The target was large ribosomal subunit protein uL23, a bacterial protein that sits beside the ribosome's peptide exit tunnel. Its site combined a hydrophobic patch, formed by helices and a short strand, with neighboring loops bearing polar and charged groups.

Target sequence: MSKLAQDIIIRPIISEASMDGMADRKYSFEVAKDANKIEIANAVEKLFNVKVKKVNTVNCKGKLRRYGMYQGYTSSWKKAIVTLTADSKTIEFFDGLM

The binder was a 123-residue nanobody, numbered sequentially rather than by an antibody scheme.

Starting sequence: DVQLVESGGGLVQPGGSLRLSCAASGFTIRDYLMGWFRQAPGKEREFIGAIRVSVDARLYAVSEWGRFTISRDNSKNTLYLQMNSLRPEDTAVYYCAAQDLSIGPYEKAEVYWGQGTLVTVSS

Folding the sequences together gives this model.
Amino acid sequence: MSKLAQDIIIRPIISEASMDGMADRKYSFEVAKDANKIEIANAVEKLFNVKVKKVNTVNCKGKLRRYGMYQGYTSSWKKAIVTLTADSKTIEFFDGLM
Amino acid sequence: DVQLVESGGGLVQPGGSLRLSCAASGFTIRDYLMGWFRQAPGKEREFIGAIRVSVDARLYAVSEWGRFTISRDNSKNTLYLQMNSLRPEDTAVYYCAAQDLSIGPYEKAEVYWGQGTLVTVSS
């Protein structure tokens, strides 16, 4: 079990696409790159006192940056899409954002 | 009779700092998810960050600059938001929110809101 949920769940992803998913009990987070799905599920349950049905992860490419003639990417990051069970309460803090 | 009272807002110049306070009464913040939101005029409410106090776990909105920090003082039953390097676009009414997490995962728990405190960053 992870000692620190905040080391696993870094921040919520709040975008038009992720907000649409909240109606389907789906919540998106940036997570630690080395976190597995079990650790992510446990951390979300610990932070929000909800029941997680499943976790899908996506490895996301960093942003392309230009500085004069030079180009490079920022660091890559990991996204988790967390689906709650049908009988779980929602994450009400975020539901009001819709 | 749950109450959340925000304070510490005011007028500040760009680059300045403010610390907002949210004094809670009618419950112990230890058992709650506590958070900060803001709403600029004509815009939708925006999540800033939250803390589950009992496990000291913090979660912040996406911010490329890391300018805001949430803290609390359990002995004063008070939540704080430290805001640094303020910009005109940070001008908004800032709200404290609380949700009872001692209620199990299968029952809806209300989100309680304070009245808000105005922060104005004058350019």
């Amino acid at each position: 079990m992870s000692k620190l949920a905040q080391d696993i769940i870094i921040r919520p992803i709040i975008s038009e696409a992720s907000m649409d998913g909240m109606a389907d009990r789906k919540y998106s987070f940036e997570v630690a790159k080395d976190a597995n799905k079990i650790e992510i599920a446990n951390a979300v349950e610990k932070l929000f006192n909800v029941k997680v049905k499943k976790v899908n992860t996506v490895n996301c490419k960093g942003k392309l940056r230009r500085y004069g003639m030079y180009q490079g990417y920022t660091s890559s990051w990991k996204k988790a899409i967390v689906t709650l069970t049908a009988d779980s309460k929602t994450i009400e803090f975020f539901d009001g954002l819709m | 009779d749950v109450q959340l009272v925000e304070s510490g807002g005011g007028l500040v110049q760009p680059g300045g700092s403010l610390r907002l306070s949210c004094a809670a009464s009618g419950f112990t913040i230890r058992d709650y998810l506590m958070g900060w939101f803001r709403q600029a005029p004509g815009k939708e409410r925006e999540f800033i960050g939250a803390i589950r106090v009992s496990v000291d776990a913090r979660l912040y909105a996406v911010s490329e600059w890391g300018r805001f920090t949430i803290s609390r003082d359990n002995s004063k039953n008070t939540l704080y938001l430290q805001m640094n390097s303020l910009r005109p676009e940070d001008t908004a009414v800032y709200y404290c929110a609380a949700q009872d997490l001692s209620i199990g995962p299968y029952e809806k728990a209300e989100v309680y809101w304070g009245q808000g405190t105005l922060v104005t960053v004058s350019s």

All structures and outcomes here were computed, not measured, and real binding may differ. Each mutant was built on and compared with the reference, the best design up to that point, and its mutations were kept only where stated.

## Mutant 1: positions 33 and 111

The mutations were L to Y at position 33 in CDR1 and V to Q at position 111 in CDR3. The leucine had rested against target F48 and F93, the valine against target E92 and F93. The predicted change in binding was a large decrease. No reliable complex emerged, but both mutations probably brought polar groups against a hydrophobic surface.

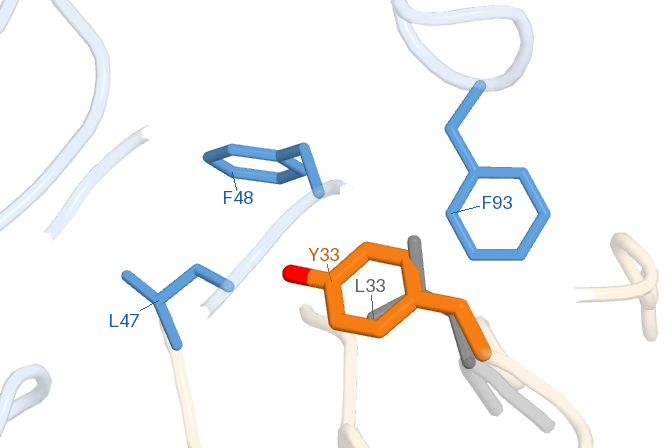
L to Y at position 33 beside target L47, F48 and F93, with the old side chain gray, the new one orange and target residues blue. These views use one predicted model apiece and draw its polar contacts as dashes; the text follows the consensus of the predictions, so the two can differ.

## Mutant 2: positions 57 and 106

This mutant paired A to F at position 57 in CDR2 with Y to H at position 106 in CDR3. The alanine had grazed target Q6 and L47, while the tyrosine lay against target K51 and D87. According to the prediction, the binder became no better or worse at holding the target. The phenylalanine covered target Q6, I9, L47 and F48, and the histidine hydrogen-bonded to the target's D87 backbone but left K51. Gains and losses may have cancelled.

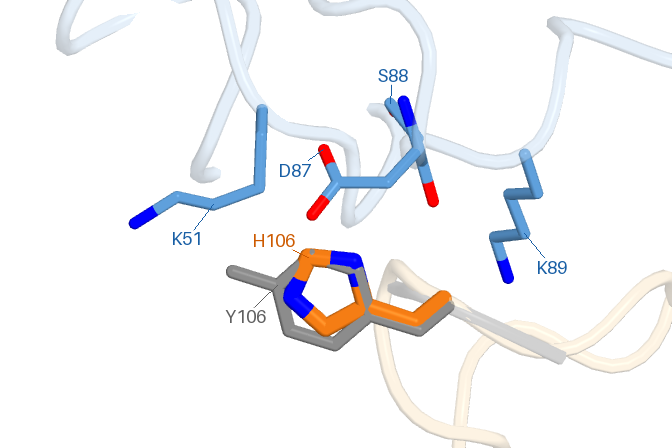
Y to H at position 106, with target K51, D87, S88 and K89.

## Mutant 3: positions 30 and 56

R to N at position 30 in CDR1 came with D to G at position 56 in CDR2. The arginine had made no lasting contact, and the aspartate only brushed target Q6. With both mutations in place, predicted binding stayed about level. Neither new residue engaged the target, suggesting that these positions contributed little.

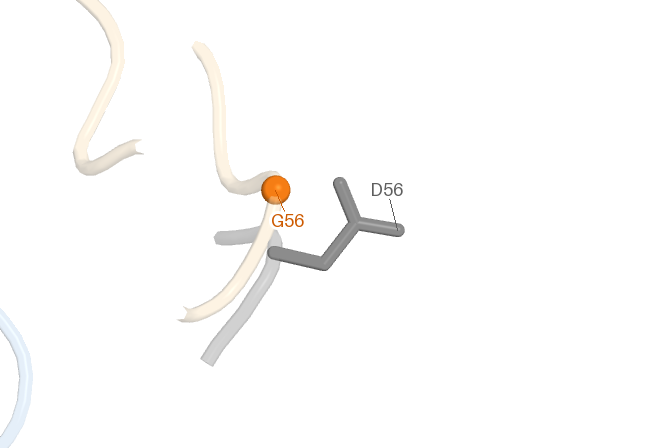
D to G at position 56, with no target residue near enough to draw.

## Mutant 4: positions 56 and 104

The binder received D to L at position 56 and G to H at position 104 in CDR3. The aspartate had skimmed target Q6, and the glycine target N49 and K89. The computed outcome for binding was essentially no change. The leucine reached target L4, while the histidine hardly met target N49. A hydrophobic contact at the rim apparently added little.

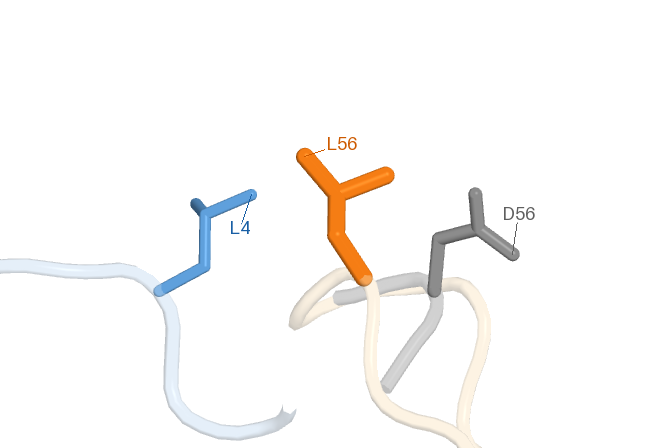
D to L at position 56, with target L4.

## Mutant 5: positions 56 and 105

D to H at position 56 accompanied P to L at position 105 in CDR3. The aspartate had lain at the edge of target Q6, whereas the proline sat against target N49, V50 and K51 and shared a backbone hydrogen bond with target K89. The expected effect on binding was a decrease. The binder could not be placed with confidence. Since position 56 had tolerated other residues, losing the loop-stiffening proline was the likelier cause.

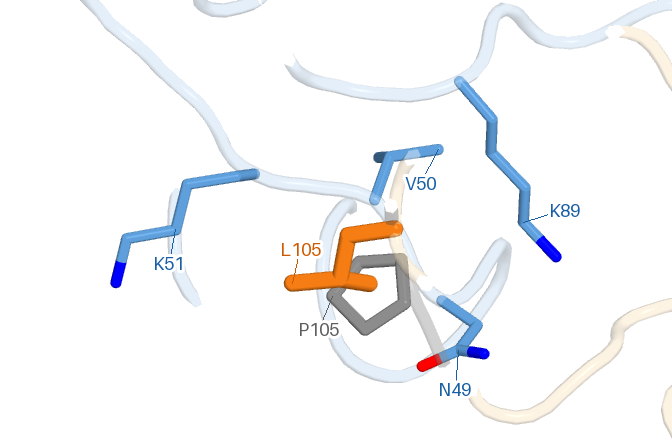
P to L at position 105, with target N49, V50, K51 and K89.

## Mutant 6: positions 104 and 106

Both mutations lay in CDR3: G to N at position 104 and Y to N at position 106. The glycine had lightly touched target N49 and K89, and the tyrosine had leaned on target K51 and D87. The pair was predicted to make the binder worse at holding the target. The modelled placement was uncertain, but asparagine may have covered too little surface at 106 or disturbed the turn at 104.

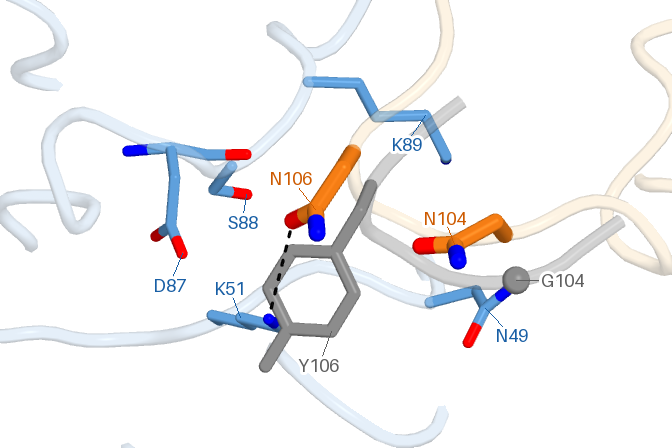
Y to N at position 106 and G to N at position 104, with target N49, K51, D87 and K89.

## Mutant 7: positions 59 and 109

L to F at position 59 in CDR2 was combined with A to S at position 109 in CDR3. The leucine had contacted target I9, R11, P12 and F48, and the alanine had grazed target K89 and E92. With these in place, predicted binding rose, and this mutant became the reference. The phenylalanine lay against target I9, P12, L47 and F48, while the serine remained marginal. The ring may have suited this hydrophobic patch, though hydrogen bonds also shifted elsewhere and neither mutation was tested alone.

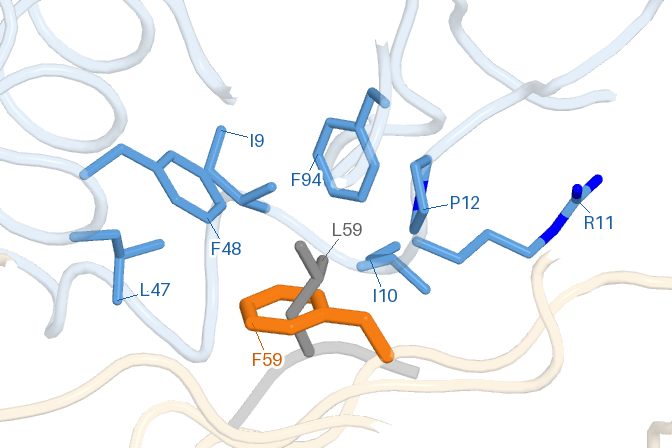
L to F at position 59, with target I9, R11, P12, L47 and F48.

## Mutant 8: positions 57 and 104

This mutant carried A to Y at position 57 and G to W at position 104. The alanine had rested on target Q6, with the glycine just reaching target N49 and K89. The computed change in binding was a decrease. The tyrosine contacted target Q6, I9, L47 and F48 and hydrogen-bonded to the I9 backbone, while the tryptophan found little to touch. Binder L33, F47 and F59 each lost some packing, so the added bulk may have displaced existing contacts.

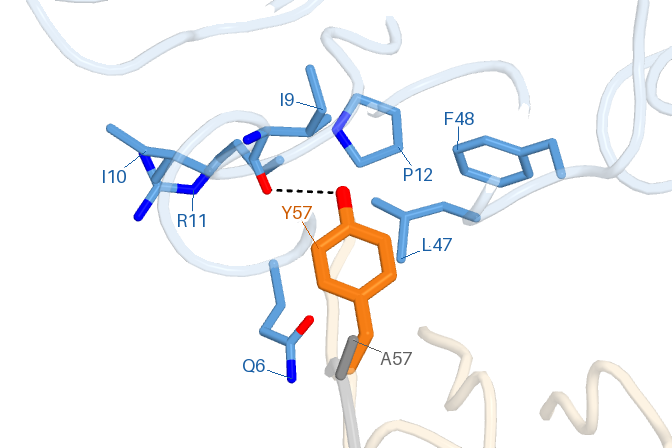
A to Y at position 57, with target Q6, I9, L47 and F48.

## Mutant 9: positions 99 and 109

CDR3 received Q to E at position 99 and S to T at position 109. The glutamine had lain against target E92 and F93 and hydrogen-bonded to the target backbone at T90 and E92. The serine had brushed target K89 and E92. According to the prediction, the binder became better at holding the target, and both mutations passed into the reference. The glutamate formed a salt bridge with target K89 and hydrogen bonds to the target backbone at E92 and F93, while the threonine settled against that same lysine. Charge pairing and added packing plausibly worked together.

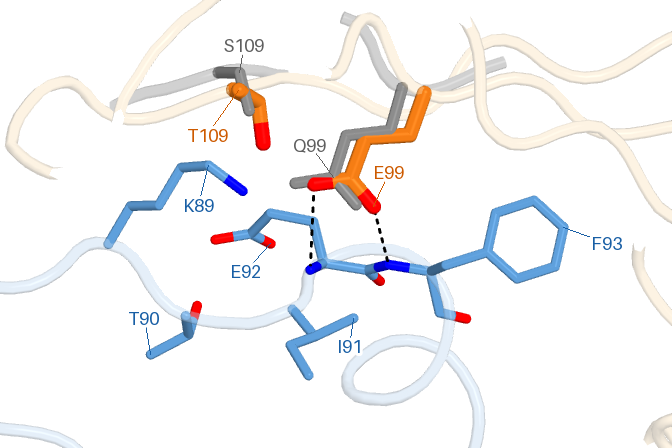
Q to E at position 99 and S to T at position 109, with target K89 through F93.

## Mutant 10: positions 55 and 105

V to P at position 55 in CDR2 came with P to Q at position 105. The valine's backbone had hydrogen-bonded to target Q6, and the original proline had contacted target V50, K51 and the K89 backbone. With the pair in place, modelled binding fell. The new proline touched target L47 but lost the Q6 bond, perhaps because proline restricts the backbone and lacks an amide hydrogen. The glutamine kept its predecessor's contacts and added target N49, so any cost there may have come from loop flexibility.

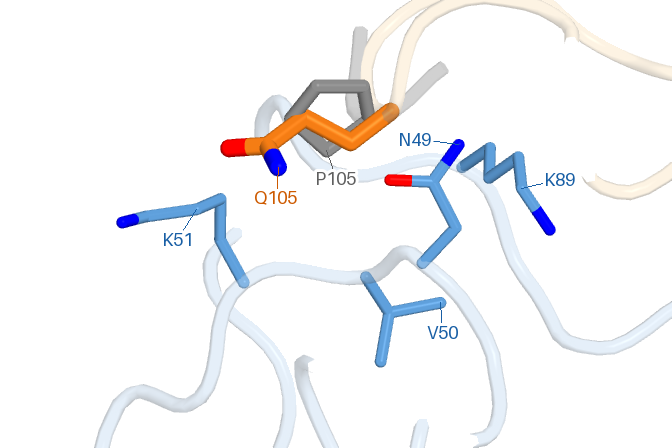
P to Q at position 105, with target N49, V50, K51 and K89.

## Mutant 11: positions 33 and 105

The binder was given L to M at position 33 and P to L at position 105. The original leucine had spanned target F48 and F93, and the proline had met target V50, K51 and the K89 backbone. The predicted outcome for binding was a steep decline. There was no dependable structure to inspect, but more flexible residues may have loosened both the central packing and CDR3.

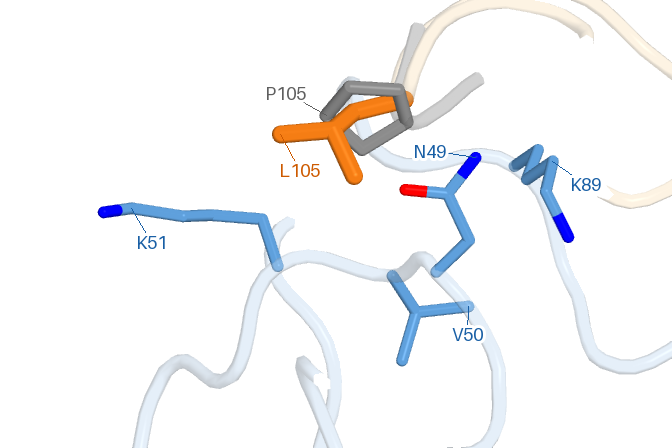
P to L at position 105, beside target N49, V50, K51 and K89.

## Mutant 12: positions 34 and 99

The mutations were M to Q at position 34 in CDR1 and E to Y at position 99. The methionine had scarcely reached target F93, whereas the glutamate had engaged target K89, E92 and F93. The expected change in binding was a large decrease. The tyrosine contacted target I91, F93 and the T90 backbone, but the salt bridge vanished and binder F37 and F47 lost packing against target L97. Losing the charge probably mattered, although position 34 usually faces a nanobody's core, where glutamine could also be disruptive.

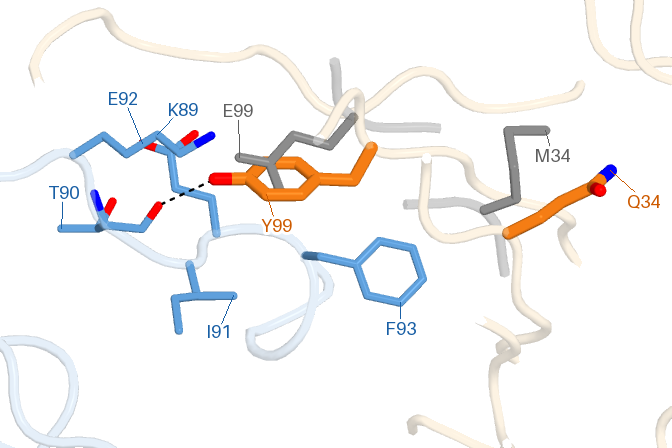
E to Y at position 99 and M to Q at position 34, with target K89 through F93.

## Mutant 13: positions 57 and 109

A to N at position 57 was paired with T to E at position 109. The alanine had sat against target Q6, and the threonine against target K89. The prediction made this binder far worse at holding the target. Its placement was too uncertain for contacts to explain why, though the new glutamate might have been repelled by target E92 or binder E99.

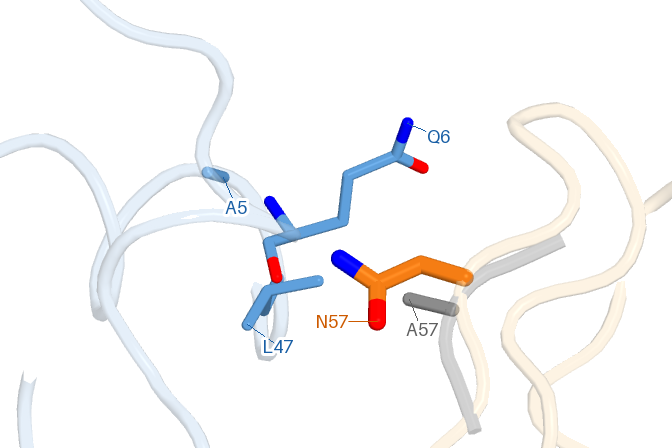
A to N at position 57, with target A5, Q6 and L47.

## Mutant 14: positions 52 and 59

CDR2 received R to I at position 52 and F to L at position 59. The arginine had touched target L47 and hydrogen-bonded to its backbone, and the phenylalanine had covered target I9, P12, L47 and F48. With both in place, predicted binding rose, making this mutant the reference. The isoleucine nestled against target L47 and F48, while the restored leucine made only glancing contacts. A compact hydrophobic residue at 52 probably suited this patch better than a charged one, though its effect was not isolated.

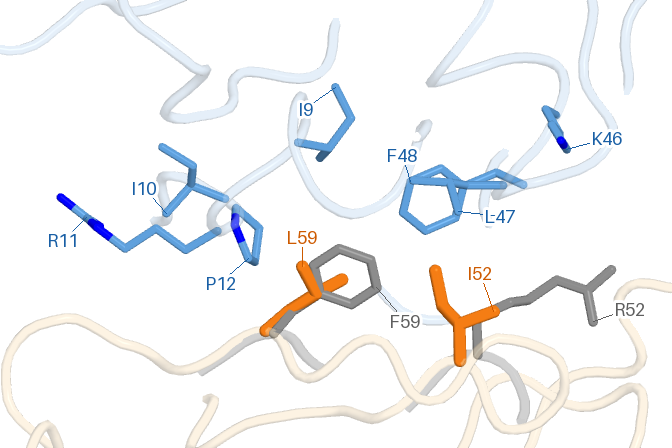
F to L at position 59 and R to I at position 52, with target I9, P12, K46, L47 and F48.

## Mutant 15: positions 101 and 103

Two changes were made to CDR3: L to K at position 101 and I to E at position 103. The leucine had pressed on target F48. Both backbones had hydrogen-bonded to target N49, and the isoleucine's also to target K89. The computed outcome for binding was a sharp decline. The new residues kept only the N49 bonds, and binder I52 also lost its packing on target F48. Charges beside that aromatic ring were probably costly to bury.

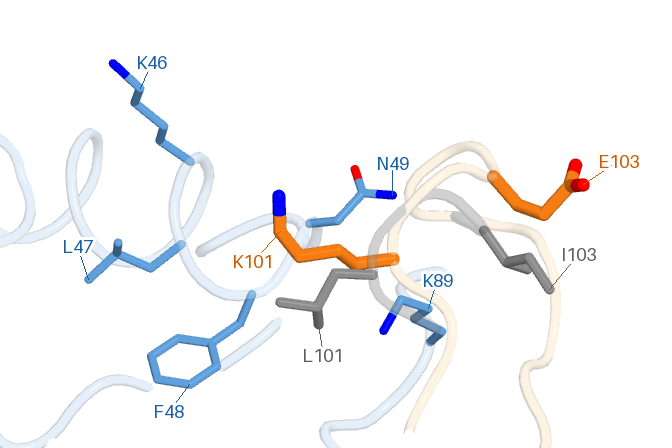
L to K at position 101 and I to E at position 103, with target L47, F48, N49 and K89.

## Mutant 16: positions 103 and 104

I to T at position 103 accompanied G to E at position 104. The isoleucine's backbone had hydrogen-bonded to target N49 and K89, both of which the glycine skimmed. The predicted change in binding was a decrease. The threonine still bonded to both and the new glutamate stayed peripheral, but binder E99 lost its salt bridge. The new polar groups may have drawn target K89 away from it.

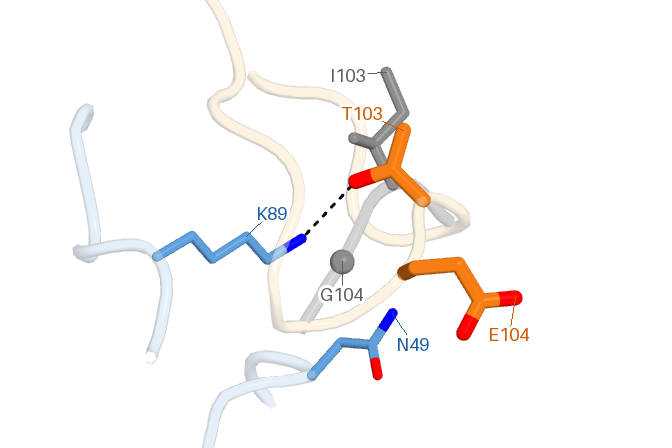
I to T at position 103 and G to E at position 104, with target N49 and K89.

## The best design and what the predictions favored

Mutant 14 was the best overall, with predicted binding far better than at the start. It carried R to I at position 52, Q to E at position 99 and A to T at position 109, with position 59 back at leucine.

Final sequence: DVQLVESGGGLVQPGGSLRLSCAASGFTIRDYLMGWFRQAPGKEREFIGAIIVSVDARLYAVSEWGRFTISRDNSKNTLYLQMNSLRPEDTAVYYCAAEDLSIGPYEKTEVYWGQGTLVTVSS

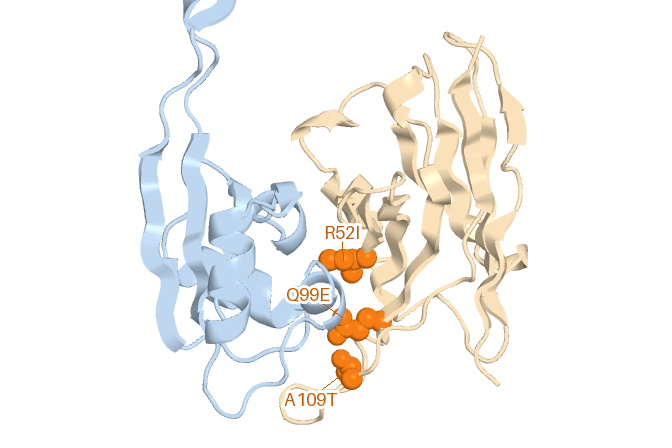
The whole final complex, with the target pale blue, the binder pale orange and side chains that differ from the start as orange spheres.

The predictions favored a hydrophobic face over target L47, F48, F93 and L97. Binder L33, I52 and L101 supplied it together with framework F37 and F47, which were never varied. Beside it, they favored glutamate at binder position 99 and a small neutral threonine at 109, both engaging target K89. CDR3 followed the target loops through backbone hydrogen bonds at positions 101, 103 and 105, and every mutant lacking binder P105 fared worse. Binder positions 30 and 56 appeared more permissive, and both leucine and phenylalanine at 59 featured in improved designs.

Because mutations came in pairs, individual preferences remained inferences. The predictions argued against polar or charged side chains at binder positions 33, 101 and 111, bulky rings at 57 and 104 together, and extra acidic residues at 103, 104 or 109, near the salt bridge to target K89.